# Varying a minibinder against a four-helix bundle

The starting design is a 70-residue minibinder that rests its first two strands and a loop against a four-helix bundle protein from the Patescibacteria group. All structures and binding outcomes here are computed estimates, and none has been measured.

Target: MKNYDIHERIFNFIVRVIEFSDKLPKTYTNLIILNQITRSVTSMGANDQEADGALTKKDFIHGFTLVRKEGKETVFWLRLIGKISLKQSKELEDLIKEGGEIVAIVSTIIKNTSKNNKLSK

Starting design: MTRYMPFHGDDGRLYALFVVQEGGRYYVALAGPFDLADPDADFVVLSRAEVDRKAAESAPFRDALEAALA

Predicted complex (target, then binder):
């Protein structure tokens, strides 16, 4: 229960971001940014599933490349919403850190797979 | 089968295991600690002796390895 593989961590991150977003005040500016957060974080999930189901190394790398891209975007939006809508909160700080960790791990997975050291699929 | 298992070590820093299981044997590589300002690390293959030593010395490492093999 306290150790999750990367796919499980991504899923849990998505849930936490969505739950956090639901708690935010529904100002006009917040709603615009929250729509972007929802799109990017759920796209991480879709691309993670594509990578997990990939039959080739090329498709695996492609899926995780998109997870990395959407993860970086999600972290950007979280930082933005914190600056303009909230004083820094512990939950927001934890989400930004978790997103950064996911991006770091996924970047390293892409590099490892690209080197052909051990193929995942 | 392959699995990527992130964990926080005894130093509170981020690591990741890469575990490959083939025909009753397994191979382990470790990445980290990650520098989140520059998050591009390498997986380094661990010898059997290194795996055994780290599992004996570090509960976070041991727990992550056990989860990856489960």
């Amino acid at each position: 229960m306290k150790n999750y593989d990367i796919h499980e961590r991504i899923f849990n991150f998505i849930v936490r971001v969505i739950e956090f977003s639901d708690k935010l005040p529904k100002t006009y500016t917040n709603l615009i940014i929250l729509n972007q957060i929802t799109r990017s974080v759920t796209s991480m999930g879709a691309n993670d599933q594509e990578a997990d189901g990939a039959l080739t190394k090329k498709d695996f790398i492609h899926g995780f490349t998109l997870v990395r891209k959407e993860g970086k975007e999600t972290v950007f939006w979280l930082r933005l919403i914190g600056k303009i809508s909230l004083k820094q909160s512990k939950e927001l700080e934890d989400l930004i850190k978790e997103g950064g960790e996911i991006v770091a791990i996924v970047s390293t997975i892409i590099k490892n797979t690209s080197k052909n050291n051990k193929l995942s699929k | 089968m392959t699995r990527y298992m992130p964990f926080h070590g005894d130093d509170g820093r981020l690591y990741a295991l890469f575990v490959v299981q083939e025909g009753g044997r397994y191979y382990v590589a470790l990445a980290g600690p990650f520098d989140l300002a520059d998050p591009d690390a390498d997986f380094v293959v661990l010898s059997r002796a290194e795996v055994d030593r780290k599992a004996a010395e570090s509960a976070p490492f041991r727990d992550a390895l056990e989860a990856a093999l489960a």

Binder Y4, M5 and P6 run alongside the target's N-terminal stretch, while binder H8 and L14 meet target E101. The binder loop spanning F34 to F43 follows a target helix from E101 to K115. Each step makes one change to the current lead, the best design so far, and is compared with it.

## R3→E

What does reversing a charge on the first strand do? R3→E is expected to be a much weaker binder. The arginine only brushes target D5, and the variant has no reliable modelled placement. Repulsion between glutamate and that aspartate is a plausible cause.

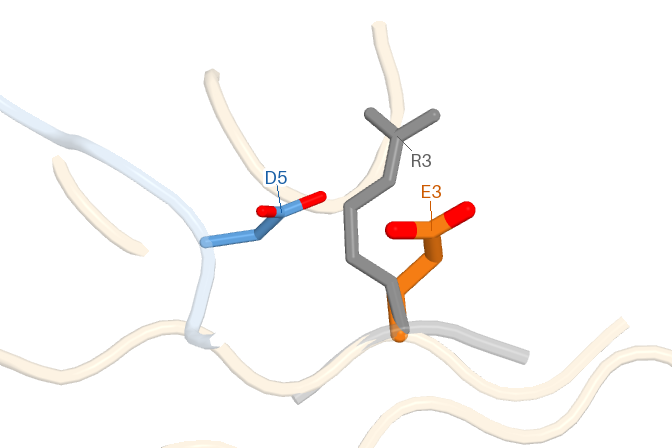
R3→E laid onto the earlier pose near target D5, with the old side chain gray, the new one orange and the target residue blue. Dashes in these pictures mark polar contacts in a single prediction; the text counts only contacts that most of the models share.

## L36→F

How does an aromatic ring fare at loop position 36? L36→F comes out far behind in the prediction. Leucine rests against target E101, whereas the variant cannot be placed with confidence. The larger, rigid ring may not fit so close to the helix.

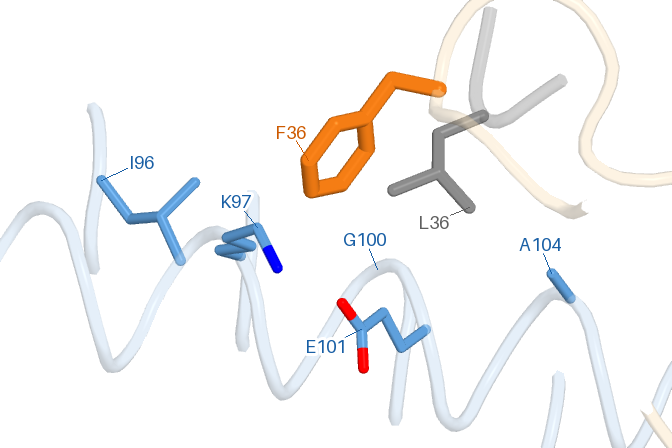
L36→F with target I96, K97, G100, E101 and A104.

## P39→Y

What if the loop's proline becomes tyrosine? P39→Y is expected to reduce affinity sharply. Proline sits against target A104, and with tyrosine the binding arrangement is uncertain. Added bulk or the loss of proline's backbone restraint could be responsible.

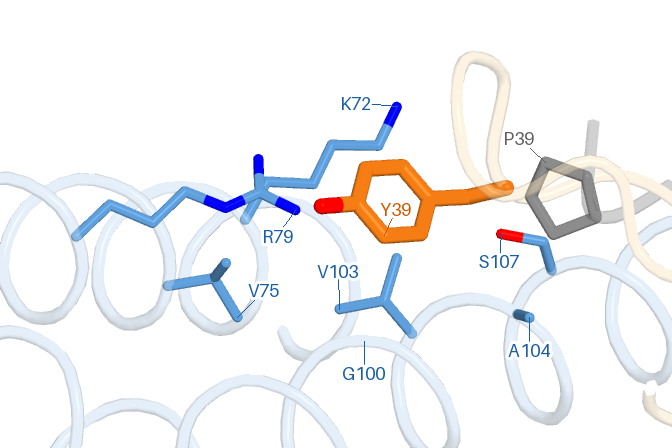
P39→Y with target residues including V103, A104 and S107.

## F34→I

And isoleucine at loop position 34? With F34→I the modelled interface improves greatly, and this variant becomes the current lead.

Phenylalanine contacts target A104, I105 and T108, while isoleucine keeps A104 and T108. Elsewhere in the loop, binder L36 now reaches target G100 and A104, and binder P39 reaches target S107. The smaller hydrophobic side chain seems to let the whole loop settle against the helix.

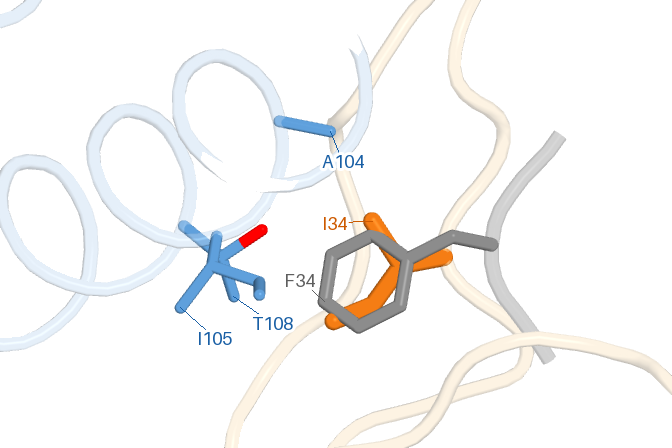
F34→I with target A104, I105 and T108.

## P6→D

How does aspartate compare with the first strand's proline? P6→D is expected to be a far weaker binder. Proline nestles among target D5, R9 and I105, and no dependable pose emerges without it. Although target R9 offers an opposite charge, an acid here probably pays for lying beside both another acid and a hydrophobic side chain.

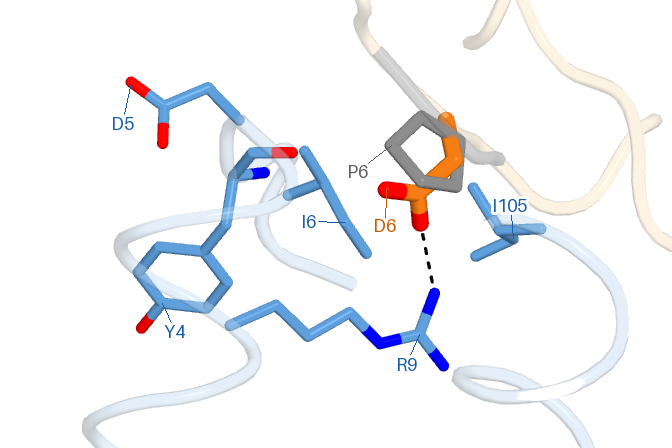
P6→D with target Y4, D5, I6, R9 and I105.

## D40→E

Does the length of the acid at loop position 40 matter? D40→E falls far behind in the prediction. Aspartate makes a salt bridge and a backbone hydrogen bond with target K111, while the variant's placement is unresolved. Since the charge is unchanged, reach or loop geometry is the likelier explanation.

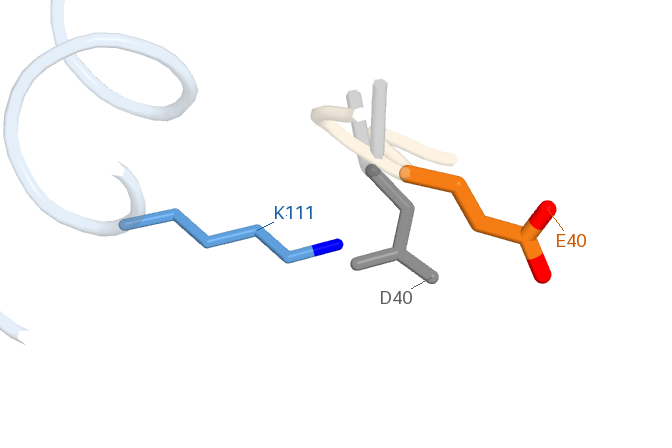
D40→E laid onto the earlier pose near target K111.

## D42→M

What happens with methionine at loop position 42? D42→M is expected to reduce affinity greatly. Aspartate forms salt bridges with target K111 and K115, which a neutral side chain cannot do. That loss may be why the variant finds no convincing position on the target.

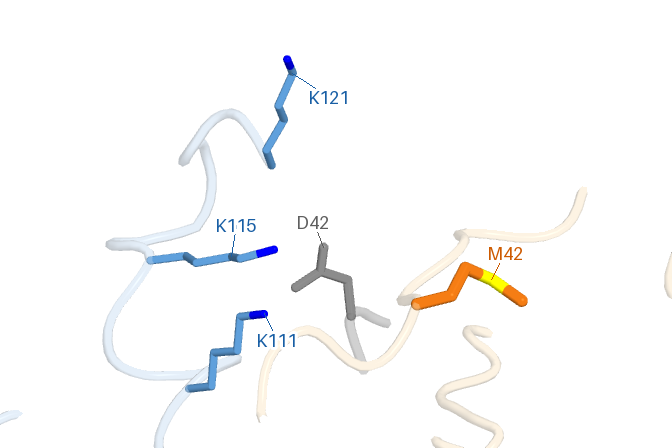
D42→M laid onto the earlier pose near target K111, K115 and K121.

## A31→R

What about arginine for an alanine on the third strand? With A31→R the modelled interface deteriorates severely. Alanine just grazes target T108, and the variant has no trustworthy pose. There may be too little room here for a long, charged side chain.

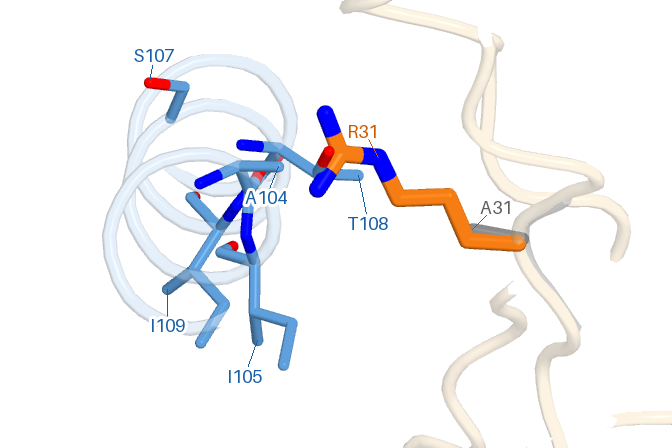
A31→R laid onto the earlier pose near target A104, I105, S107, T108 and I109.

## Y27→R

How does arginine fare earlier on the same strand? Y27→R is expected to enhance affinity, and it joins I34 in the current lead.

Tyrosine has no consistent target contact. Arginine lies against L119 and S120, near the target's C-terminus, and hydrogen-bonds to the backbone of L119. Its length and hydrogen-bond donors may extend the interface at this edge.

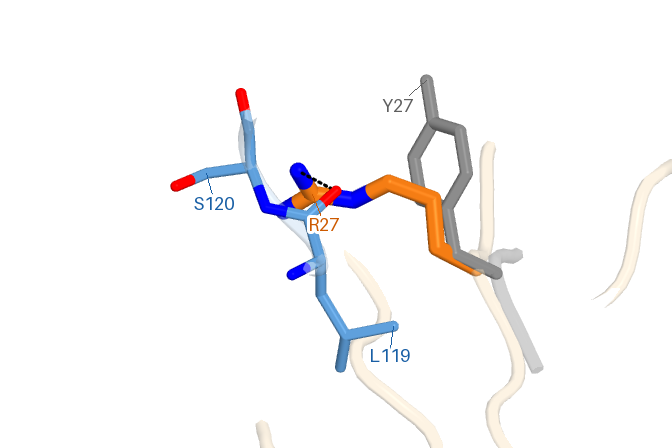
Y27→R with target L119 and S120.

## H8→K

What does lysine do opposite a target glutamate? H8→K is expected to be a much weaker binder. On the first strand, histidine hydrogen-bonds to target E101, but lysine ends up near target K97 instead. The change appears to trade a hydrogen bond for repulsion between positive charges.

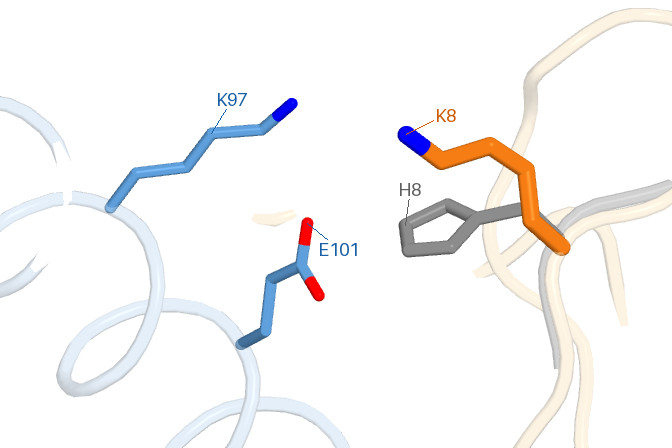
H8→K with target K97 and E101.

## A67→D

Does aspartate on the binder's second helix make a difference? A67→D comes out about level in the prediction and is not kept. Alanine skims target N3. Aspartate contacts target K2 and N3 and hydrogen-bonds to the latter's side chain and backbone. These bonds may merely replace ones made with water.

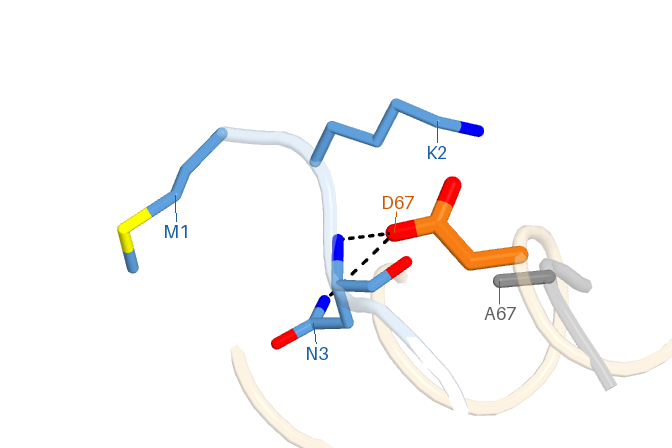
A67→D with target M1, K2 and N3.

## F18→Q

What if a phenylalanine on the second strand turns polar? F18→Q is expected to be a stronger binder, so the current lead now carries Q18, R27 and I34.

Phenylalanine leans on target L119, whereas glutamine only lightly meets target N112. The contacts do not explain the gain, though a polar group might be more comfortable at the interface's rim.

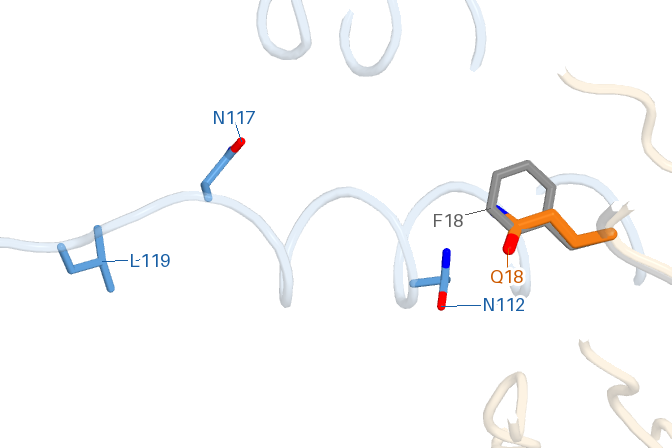
F18→Q with target N112, N117 and L119.

## R3→N

How does a neutral amide do at binder position 3? R3→N leaves predicted affinity essentially unchanged, and arginine stays. A glancing contact with target D5 becomes a hydrogen bond. Together with R3→E, this suggests that positive charge is dispensable here but negative charge is costly.

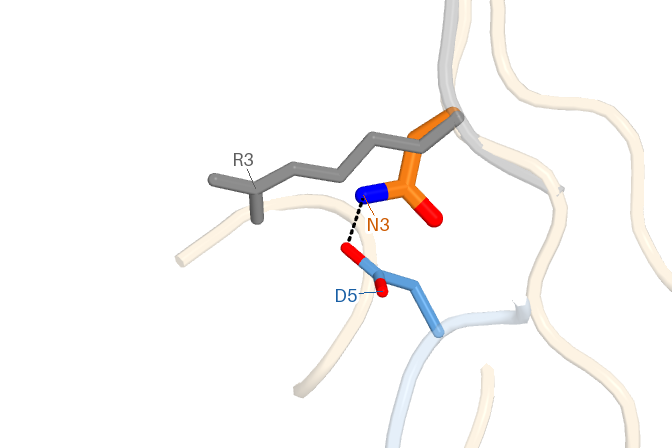
R3→N with target D5.

## D63→S

What follows from removing an acid on the second helix? With D63→S the modelled interface holds about steady, so the current lead stands. Aspartate has only marginal contact with target N3 in that design, and serine hydrogen-bonds to it. As at binder position 67, bonding to this asparagine brings no evident benefit.

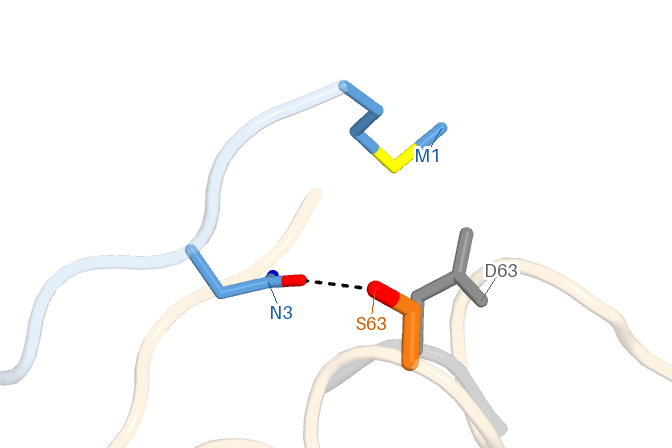
D63→S with target M1 and N3.

## L36→P

How does proline compare with the loop's leucine? L36→P roughly ties in the prediction and is not carried forward. Leucine covers target G100, E101 and A104, while proline only grazes G100 and A104. Given the earlier phenylalanine result, this position seems to tolerate a compact side chain more readily than a bulky one.

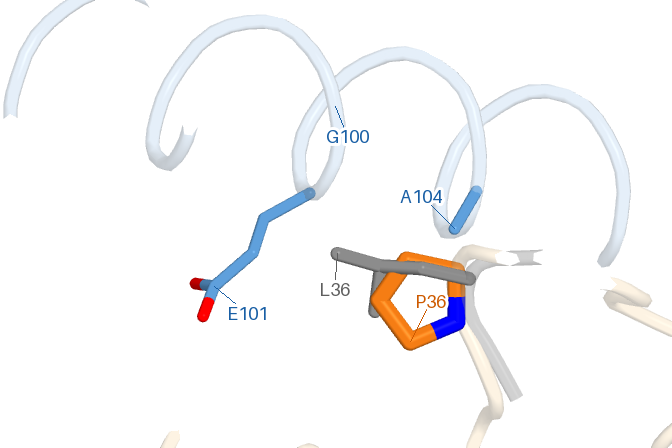
L36→P with target G100, E101 and A104.

## L14→Y

What does tyrosine bring to the second strand? L14→Y is expected to reduce affinity substantially. Leucine lies against target E101 and I105. Tyrosine keeps E101 and hydrogen-bonds to its backbone, but gives up I105.

Binder A16 picks up target I105, yet binder P6 loses target D5 and I6, and binder I34 loses target T108. The larger ring probably shifts the binder at a cost the new bond cannot repay.

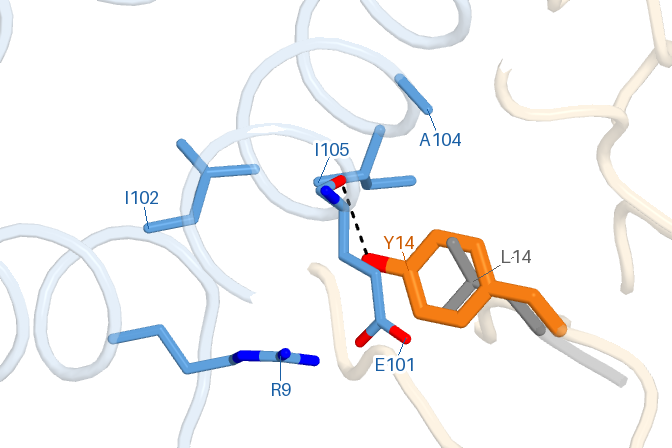
L14→Y with target R9, E101, I102, A104 and I105.

## I34→E

What happens when loop position 34 carries a charge? I34→E comes out far behind in the prediction. Isoleucine sits on target A104 and T108, while glutamate makes no lasting contact.

Binder L36 slips off target G100 and E101, and binder P39 leaves target A104. Binder A16 and L36 gain target I105, and binder Q18 hydrogen-bonds to target N112, evidently without compensating. A charge likely suits this largely nonpolar patch poorly and unseats the loop.

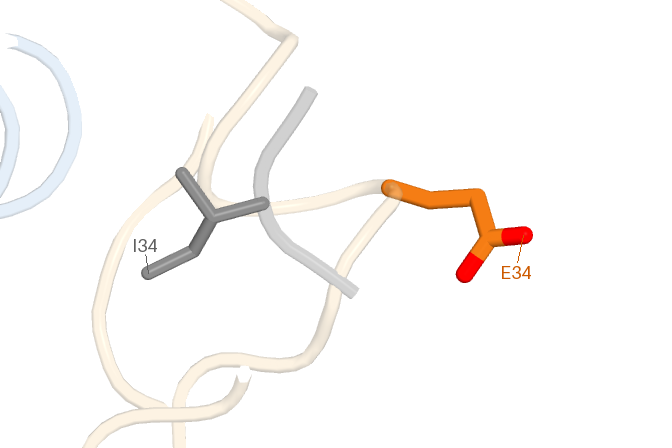
I34→E with the old binder laid onto the new pose and no target residue close enough to draw.

## The resulting design

The best design overall is F18→Q/Y27→R/F34→I. Its interface is confidently modelled, and it is expected to be a much stronger binder than the start.

Final sequence: MTRYMPFHGDDGRLYALQVVQEGGRYRVALAGPIDLADPDADFVVLSRAEVDRKAAESAPFRDALEAALA

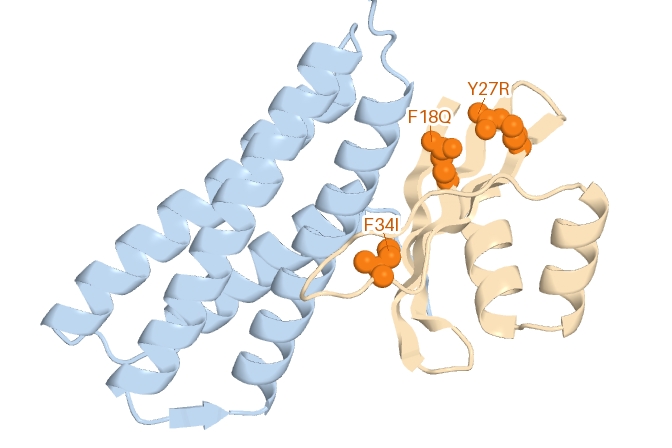
The final complex, with the target pale blue, the binder pale orange and the side chains of F18→Q/Y27→R/F34→I as orange spheres.

## What this target wants from a binder

The predictions favor modestly sized nonpolar side chains along the target helix from G100 to T108: leucine at binder position 14, isoleucine at 34, leucine or proline at 36, and proline at 39. Binder F43, never varied, continues this surface over target T108, I109 and N112.

At the target's N-terminal stretch, the predictions favor keeping binder P6. Its neighbors Y4 and M5 are untested but also carry the modelled interface, with binder Y4 pairing backbone to backbone with target I6.

Among polar residues, they favor binder H8 opposite target E101, and aspartates at binder positions 40 and 42 facing the K111 and K115 end of the target helix. They also favor binder Q18 and R27, although neither is among the final model's main contacts. Extra hydrogen bonds from binder positions 3, 63 and 67 make little predicted difference.

The changes to avoid, by these predictions, are aromatic rings at binder positions 14, 34, 36 and 39, acids at 3, 6 and 34, lysine at 8, arginine at 31, a longer acid at 40, and methionine in place of the acid at 42.